# Pairing a minibinder with an Asp23/Gls24 protein

The starting design is an 87-residue minibinder that lays its third strand alongside a strand of the target, an Asp23/Gls24 family envelope stress response protein from Microbacterium. All structures and binding effects described here are predictions, and none has been measured.

Target sequence: MSTPLTSTGLSPIVRGVAGVTDAYSPRPALTQVADMATAALRGAAVPPPEVVVETAGDVVSVSTRIAVDRAASAADVARGVADALLDQLPDGATVSVDVGRIS

Starting binder: NNNLDKRWAVIIELHFKGTSDFAVLRILLEKGEIVGVSLTRTKPLRDIDVDDLVRKAKALIEEGEEIQEKEFTLPKGVTAIIRTRRL

Backbone model:
């Protein structure tokens, strides 16, 4: 069974990792505004992607930003998120996880 | 000397013998607590005790040098290079 390599398919995987309390777009604020404006012009209310998947040729790169429970180890939670994402990706993929909030 | 009371940047690089795989863990410490994390990598780290690497970084910080780098040999051909810098 395969997971779609999209924000929609990968977001539940990120959110399911122990210690993750939220996930949100890794994109800069100005880029998020542009994405939202583009979606609005197409008549869709599409929120900014929580997991960004980029493919250049055969190279897949995935990034996300998470909030982590203050009681958890943020470094270990970030490791767990990256492990879970890499399990869904082809060999040679790159994963980046930022912890944007610890609460 | 209360080194852990200050702010520190920690960079932990993992290199995997015989491959181009890597992991880079960036941590911001303040008063001994993690206040920021960024992790980039191409390889699952299930066999790596990340919390132990953070403890090793804290031990370097307690030695008192403003900038330090130390290499650790880990099992299965993994080398960790831990760098600490006071902010």
């Amino acid at each position: 069974m395969s997971t779609p390599l999209t924000s929609t398919g990968l977001s539940p995987i990120v959110r399911g990792v122990a210690g993750v309390t939220d996930a949100y777009s890794p994109r800069p604020a100005l880029t998020q505004v542009a994405d939202m404006a583009t979606a609005a012009l197409r008549g869709a209310a599409v929120p900014p992607p929580e997991v960004v998947v980029e493919t250049a040729g055969d190279v897949v790169s995935v990034s996300t930003r998470i909030a982590v429970d203050r009681a958890a180890s943020a470094a270990d939670v970030a490791r767990g998120v990256a492990d879970a994402l890499l399990d869904q990706l082809p060999d040679g993929a790159t994963v980046s996880v930022d912890v944007g909030r610890i609460s | 000397n209360n080194n852990l009371d200050k702010r520190w940047a920690v960079i932990i690089e993992l290199h995997f013998k015989g491959t181009s795989d890597f992991a880079v863990l960036r941590i911001l410490l303040e008063k001994g607590e993690i206040v920021g994390v960024s992790l980039t990598r191409t390889k699952p780290l299930r066999d790596i005790d990340v919390d132990d690497l953070v403890r090793k970084a804290k031990a370097l910080i307690e030695e008192g040098e403003e900038i330090q780098e130390k290499e650790f040999t880990l099992p299965k051909g993994v080398t960790a290079i831990i760098r600490t810098r006071r902010l």

Binder V37, L39 and R41 form backbone hydrogen bonds with target V99, V97 and V95, respectively, while their side chains reach the neighboring target helix. R41 also makes a salt bridge with target D83. Between them, binder S38 and T40 hydrogen-bond to target D98 and S96.

The binder loop from T42 to R46 follows, with P44 against target L86 and R46 paired with target D87. At the helix's other end, binder V50 rests on target A75 and R79, and binder D51 hydrogen-bonds to target S73 while lying near the like charge of target D76.

Each trial is compared with the reference, the best design so far.

## The periphery and the paired strand

Trial 1 makes E66→P + I67→E, and predicted affinity is higher. Neither position holds a steady target contact before or after, although binder R41 gains packing against target R79. Proline may stiffen the loop leading into the fourth strand, but any such effect is indirect. Both replacements enter the reference.

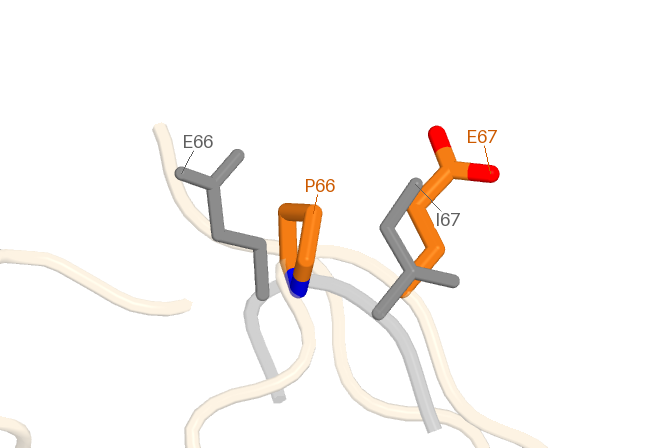
E66→P + I67→E, with no target residue near enough to draw; close-ups show old side chains in gray, new ones in orange and target residues in blue. These views use one predicted model apiece and draw its polar contacts as dashes; the text follows the consensus of the predictions, so the two can differ.

In trial 2, I34→F + R46→E + V54→I is expected to reduce affinity sharply. No reliable bound arrangement emerges. Binder I34 and V54 only graze the region around target A75, whereas R46 forms a salt bridge with target D87. Glutamate would turn that attraction into repulsion, a plausible cause, though the added bulk at the other positions may contribute.

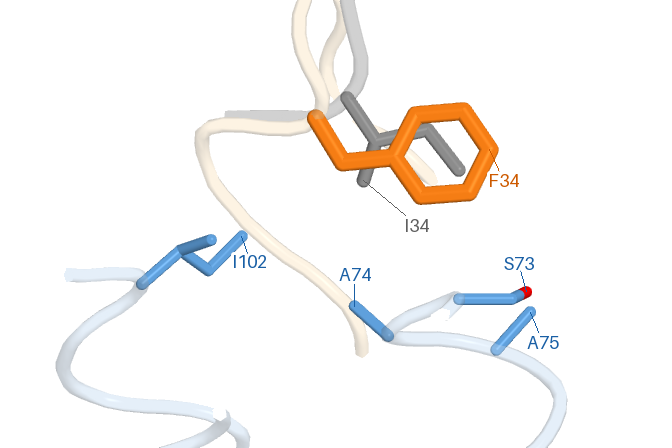
I34→F beside target S73, A74, A75 and I102.

Trial 3, I34→Q + D51→H, leaves predicted affinity about the same. Binder Q34 hydrogen-bonds to target S73 and the backbone of A75. Histidine at binder position 51 removes the like-charge pairing with target D76 but gives up the bond to S73. Contacts with target R79 also shift from binder R41 to the loop. Gains and losses may cancel, and the reference stays.

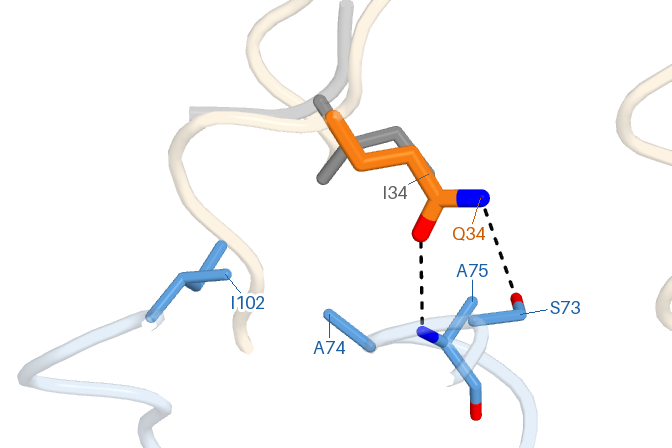
I34→Q with target S73, A74, A75 and I102.

With L39→F + T42→L + P44→Q, trial 4 comes out far behind in the prediction. Binder F39 keeps the strand pairing and extends to target A82, and L42 still lies on target T94. However, Q44 leaves target L86, which binder K43 now contacts, and binder R41 loses packing on target R79 and D83. A larger ring or a loop freed of its proline may disturb this neighborhood.

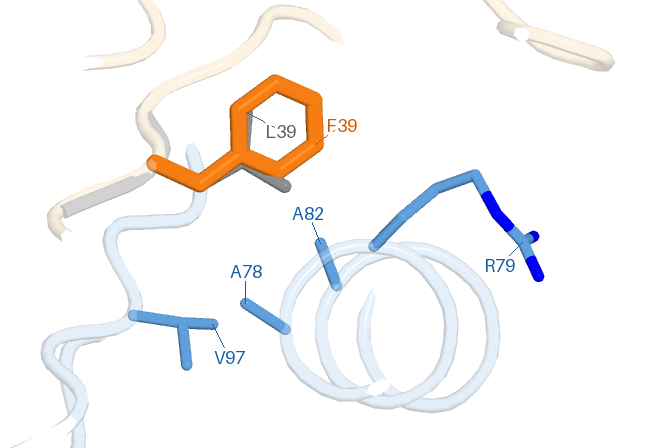
L39→F among target A78, R79, A82 and V97.

Trial 5 tries I34→V + K43→F, with essentially unchanged predicted affinity. Both positions merely brush the target before and after, 34 near target A74 and I102, and 43 near L86. Binder P44 loses its packing on target L86, and R41 its packing on target R79, so neither contact appears essential alone. The replacements are not kept.

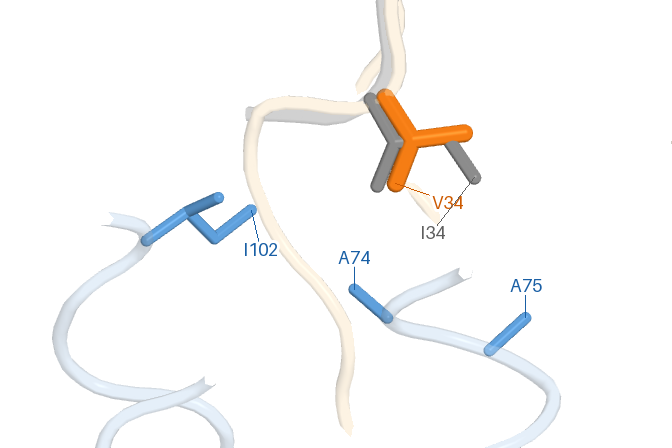
I34→V near target A74, A75 and I102.

L25→I + V37→I, in trial 6, underperforms badly in silico. The complex has no dependable pose. In the reference, binder V37 nestles against target A74, A75 and V99, and L25 lightly touches A75. Isoleucine adds only one carbon to valine, but its branched shape may fit poorly so close to the paired backbones. The change at 25 could also be responsible.

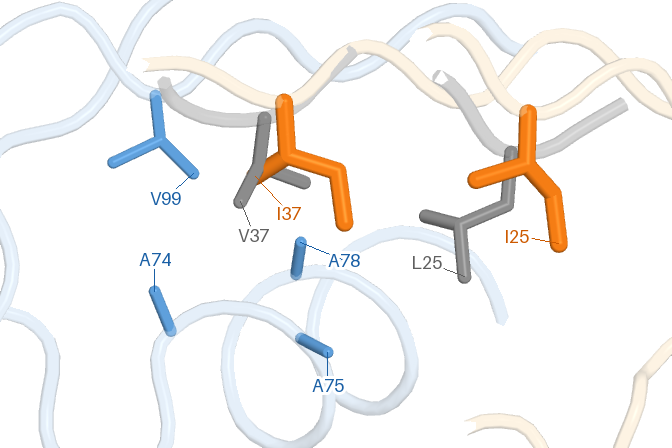
V37→I and L25→I with target A74, A75, A78 and V99.

## The loop and the target helix

Trial 7 introduces T42→S + L45→I, and predicted affinity is lower. Without threonine's methyl group, binder S42 only skims target T94. Binder I45 preserves both the packing on target R79 and the backbone bond to D83, although binder R41 loses its R79 packing. Thinner contact at T94 may account for some of the decline.

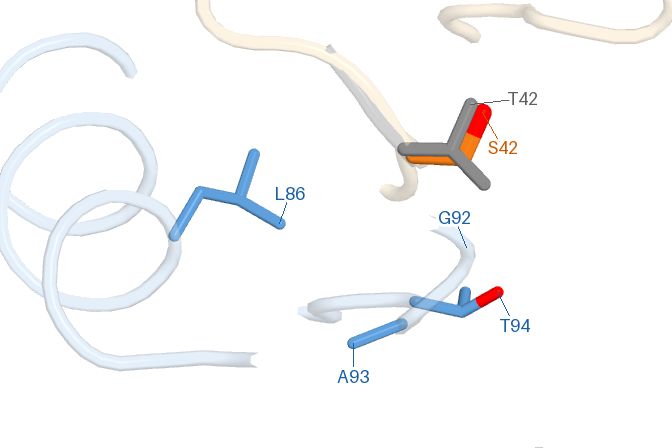
T42→S beside target L86, G92, A93 and T94.

Trial 8, I27→L + R41→Y + P44→Y, is far inferior by the score. Binder Y41 hydrogen-bonds to target D83 but cannot make a salt bridge, and Y44 spreads over target D83, L86 and D87, bonding to the last. Meanwhile, binder L27 and V50 lose touch with target A75, and binder D51 with target S73. The rings may gain local contact at the expense of the helix's other end.

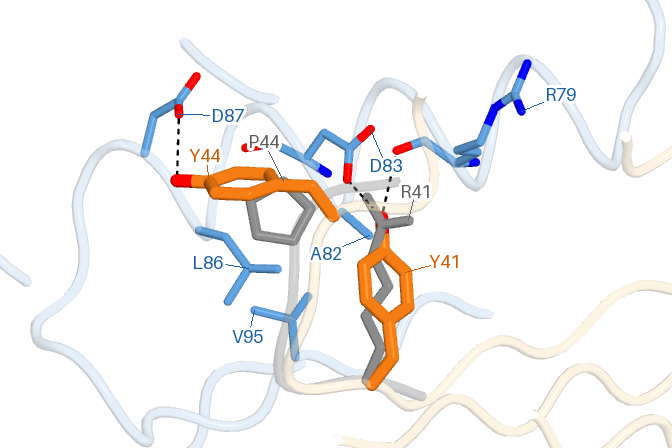
R41→Y and P44→Y with target R79, A82, D83, L86, D87 and V95.

For trial 9, P44→G + L45→V + K56→L, predicted affinity falls steeply. Binder G44 and V45 both lose steady contact, including the packing on target L86 and R79 and the backbone bond to D83. Binder L39 also leaves target A78, while position 56 remains outside the interface. Flexible glycine followed by a shorter side chain probably lets the loop peel away.

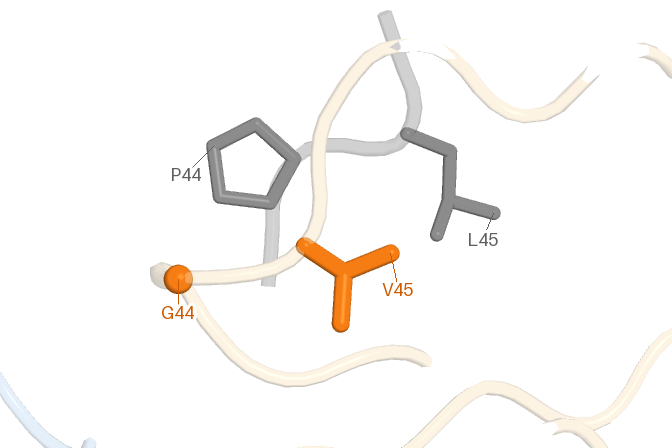
L45→V and P44→G, with the old binder overlaid on the new pose and no target residue near enough to draw.

Trial 10 combines L25→Q + T42→V and comes out far behind in the prediction. Binder Q25 now packs on target A75 and bonds to its backbone, while V42 still rests on target T94. These contacts do not explain the drop. Partly burying an amide at 25, or losing the hydroxyl at 42, could carry a cost.

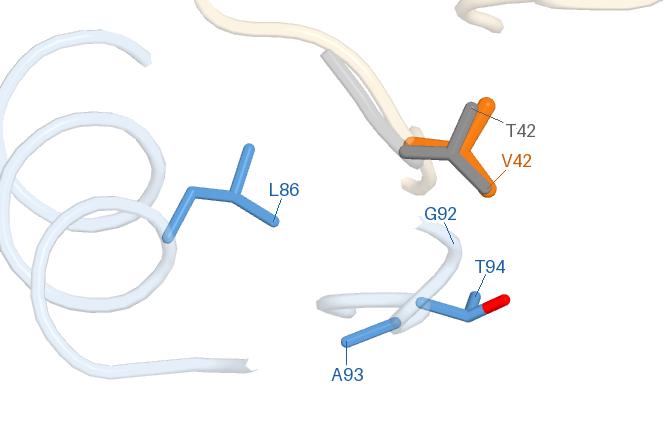
T42→V near target L86, G92, A93 and T94.

In trial 11, R41→Y + V50→S underperforms in silico. Tyrosine again hydrogen-bonds to target D83 in place of the salt bridge. Binder S50 trades valine's packing on target A75 and R79 for a hydrogen bond to D76, and binder D51 loses target S73. The new polar contact may be poor compensation for the nonpolar cover, though tyrosine's share is unresolved.

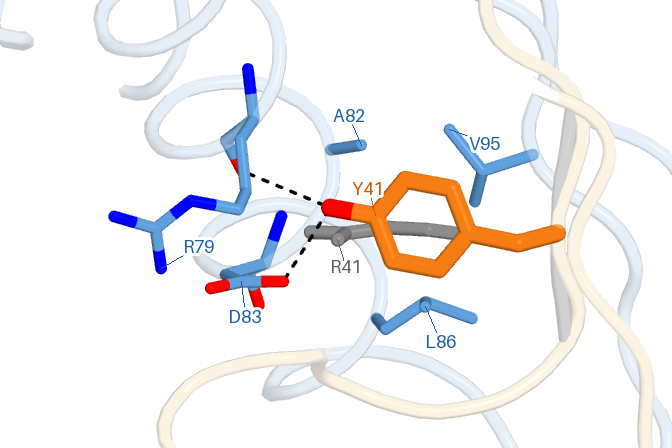
R41→Y with target R79, A82, D83, L86 and V95.

## The strand's side chains and their neighbors

L25→V + V37→I + V54→S, trial 12, is expected to reduce affinity greatly. As in trial 6, no trustworthy pose is found. All three original binder residues touch target A75, so these replacements reshape a single nonpolar patch. Isoleucine at 37 is common to both trials, but each also replaces L25, leaving the cause unsettled.

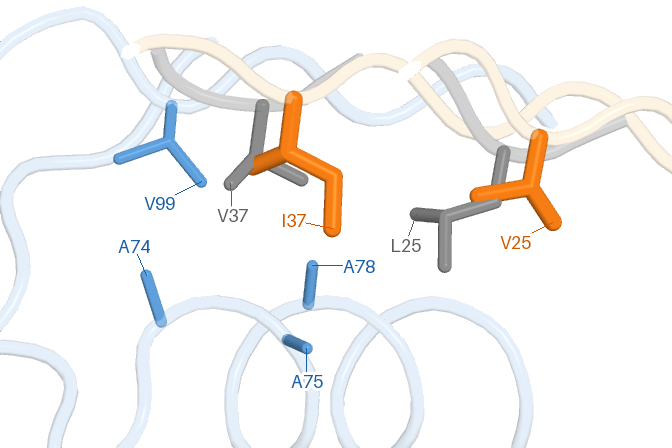
V37→I and L25→V beside target A74, A75, A78 and V99.

Trial 13 makes V37→Y + L39→Q + P44→F, and predicted affinity is much lower. The binder strand slips by two residues: Y37 pairs with target V97, and Q39 with target V95, where it also bonds to D83. Binder F44 has no steady contact, and T40 loses its bond to target S96. Tyrosine may be too large for valine's site, encouraging the shift.

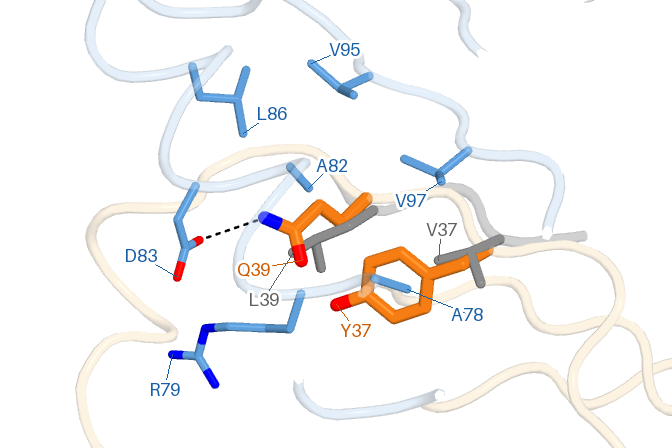
V37→Y and L39→Q, with the old binder overlaid on the new pose, near target A78, R79, A82, D83, L86, V95 and V97.

With D5→N + R41→Q + K76→N, trial 14 has much higher predicted affinity. Binder positions 5 and 76 make no steady contact before or after. Binder Q41 keeps the pairing with target V95 and the packing on A82 and L86, gives up contact with R79, and replaces the D83 salt bridge with a hydrogen bond. Binder R46 gains a backbone bond to target D83.

Shorter than arginine or tyrosine, glutamine may let the loop settle while avoiding a positive charge near target R79. It is the likeliest contributor, but is not tested alone. All three replacements join the reference.

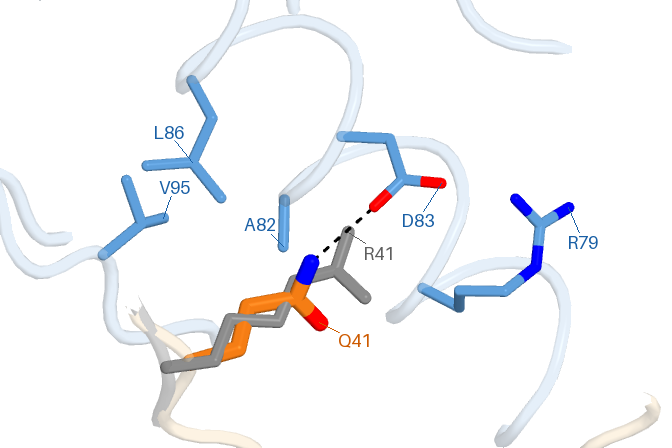
R41→Q among target R79, A82, D83, L86 and V95.

Trial 15, L25→K + V37→L + S38→A, is inferior by the score. Binder L37 retains valine's contacts, so a somewhat larger side chain can fit here. Binder K25 exchanges the current reference's packing on target A75 for a bond to its backbone, and A38 loses the hydrogen bond to target D98. Either loss could explain the result.

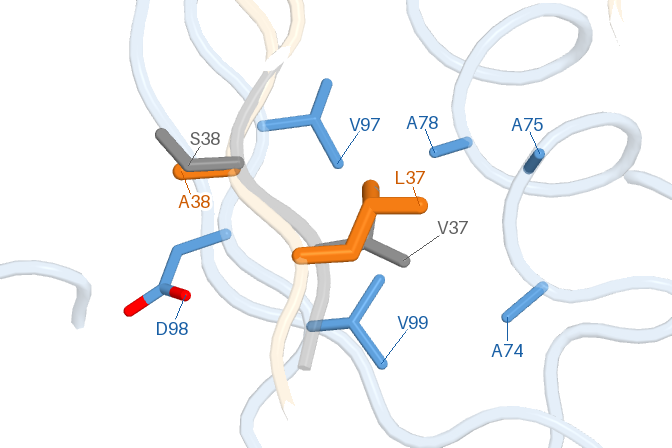
V37→L and S38→A with target A74, A75, A78, V97, D98 and V99.

In trial 16, L39→W + P44→R underperforms by a wide margin in silico. Binder W39 keeps the strand pairing and touches target R79 but no longer packs on A78. Binder R44 leaves target L86 for a salt bridge with D87. The new charge pair apparently cannot offset a poorer fit of tryptophan or the loss of proline's rigidity.

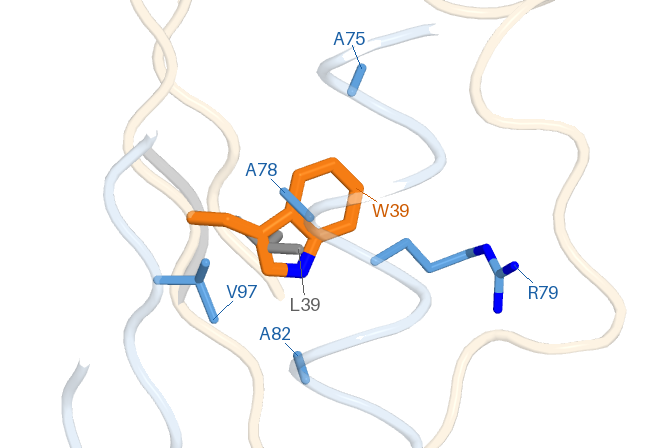
L39→W beside target A75, A78, R79, A82 and V97.

## The whole interface

The best design is that of trial 14, with predicted affinity far above the start. It carries D5→N + R41→Q + E66→P + I67→E + K76→N.

Final binder: NNNLNKRWAVIIELHFKGTSDFAVLRILLEKGEIVGVSLTQTKPLRDIDVDDLVRKAKALIEEGEPEQEKEFTLPNGVTAIIRTRRL

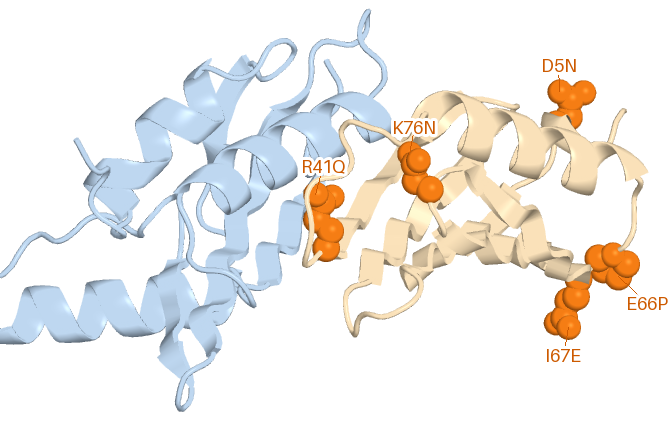
The final complex, with the target in pale blue, the binder in pale orange and side chains that differ from the start as orange spheres.

The predictions favor a binder strand paired in register with target V99, V97 and V95. Along it, they favor compact nonpolar side chains at 37 and 39, a neutral amide at 41 reaching target D83, and small hydroxyl side chains at 38 and 40 facing target D98 and S96. Nonpolar binder L25 and V50 cover target A75. In the loop, the preferred design keeps threonine at 42, proline at 44, leucine at 45 against target R79, and a positive charge at 46 for target D87.

Binder positions 34 and 43 tolerate some variation. The predictions argue against aromatic rings at 37, 39 or 41, isoleucine at 37, replacing L25 or P44, and an acid at 46. Because every trial combines replacements, these preferences describe combinations more securely than individual residues.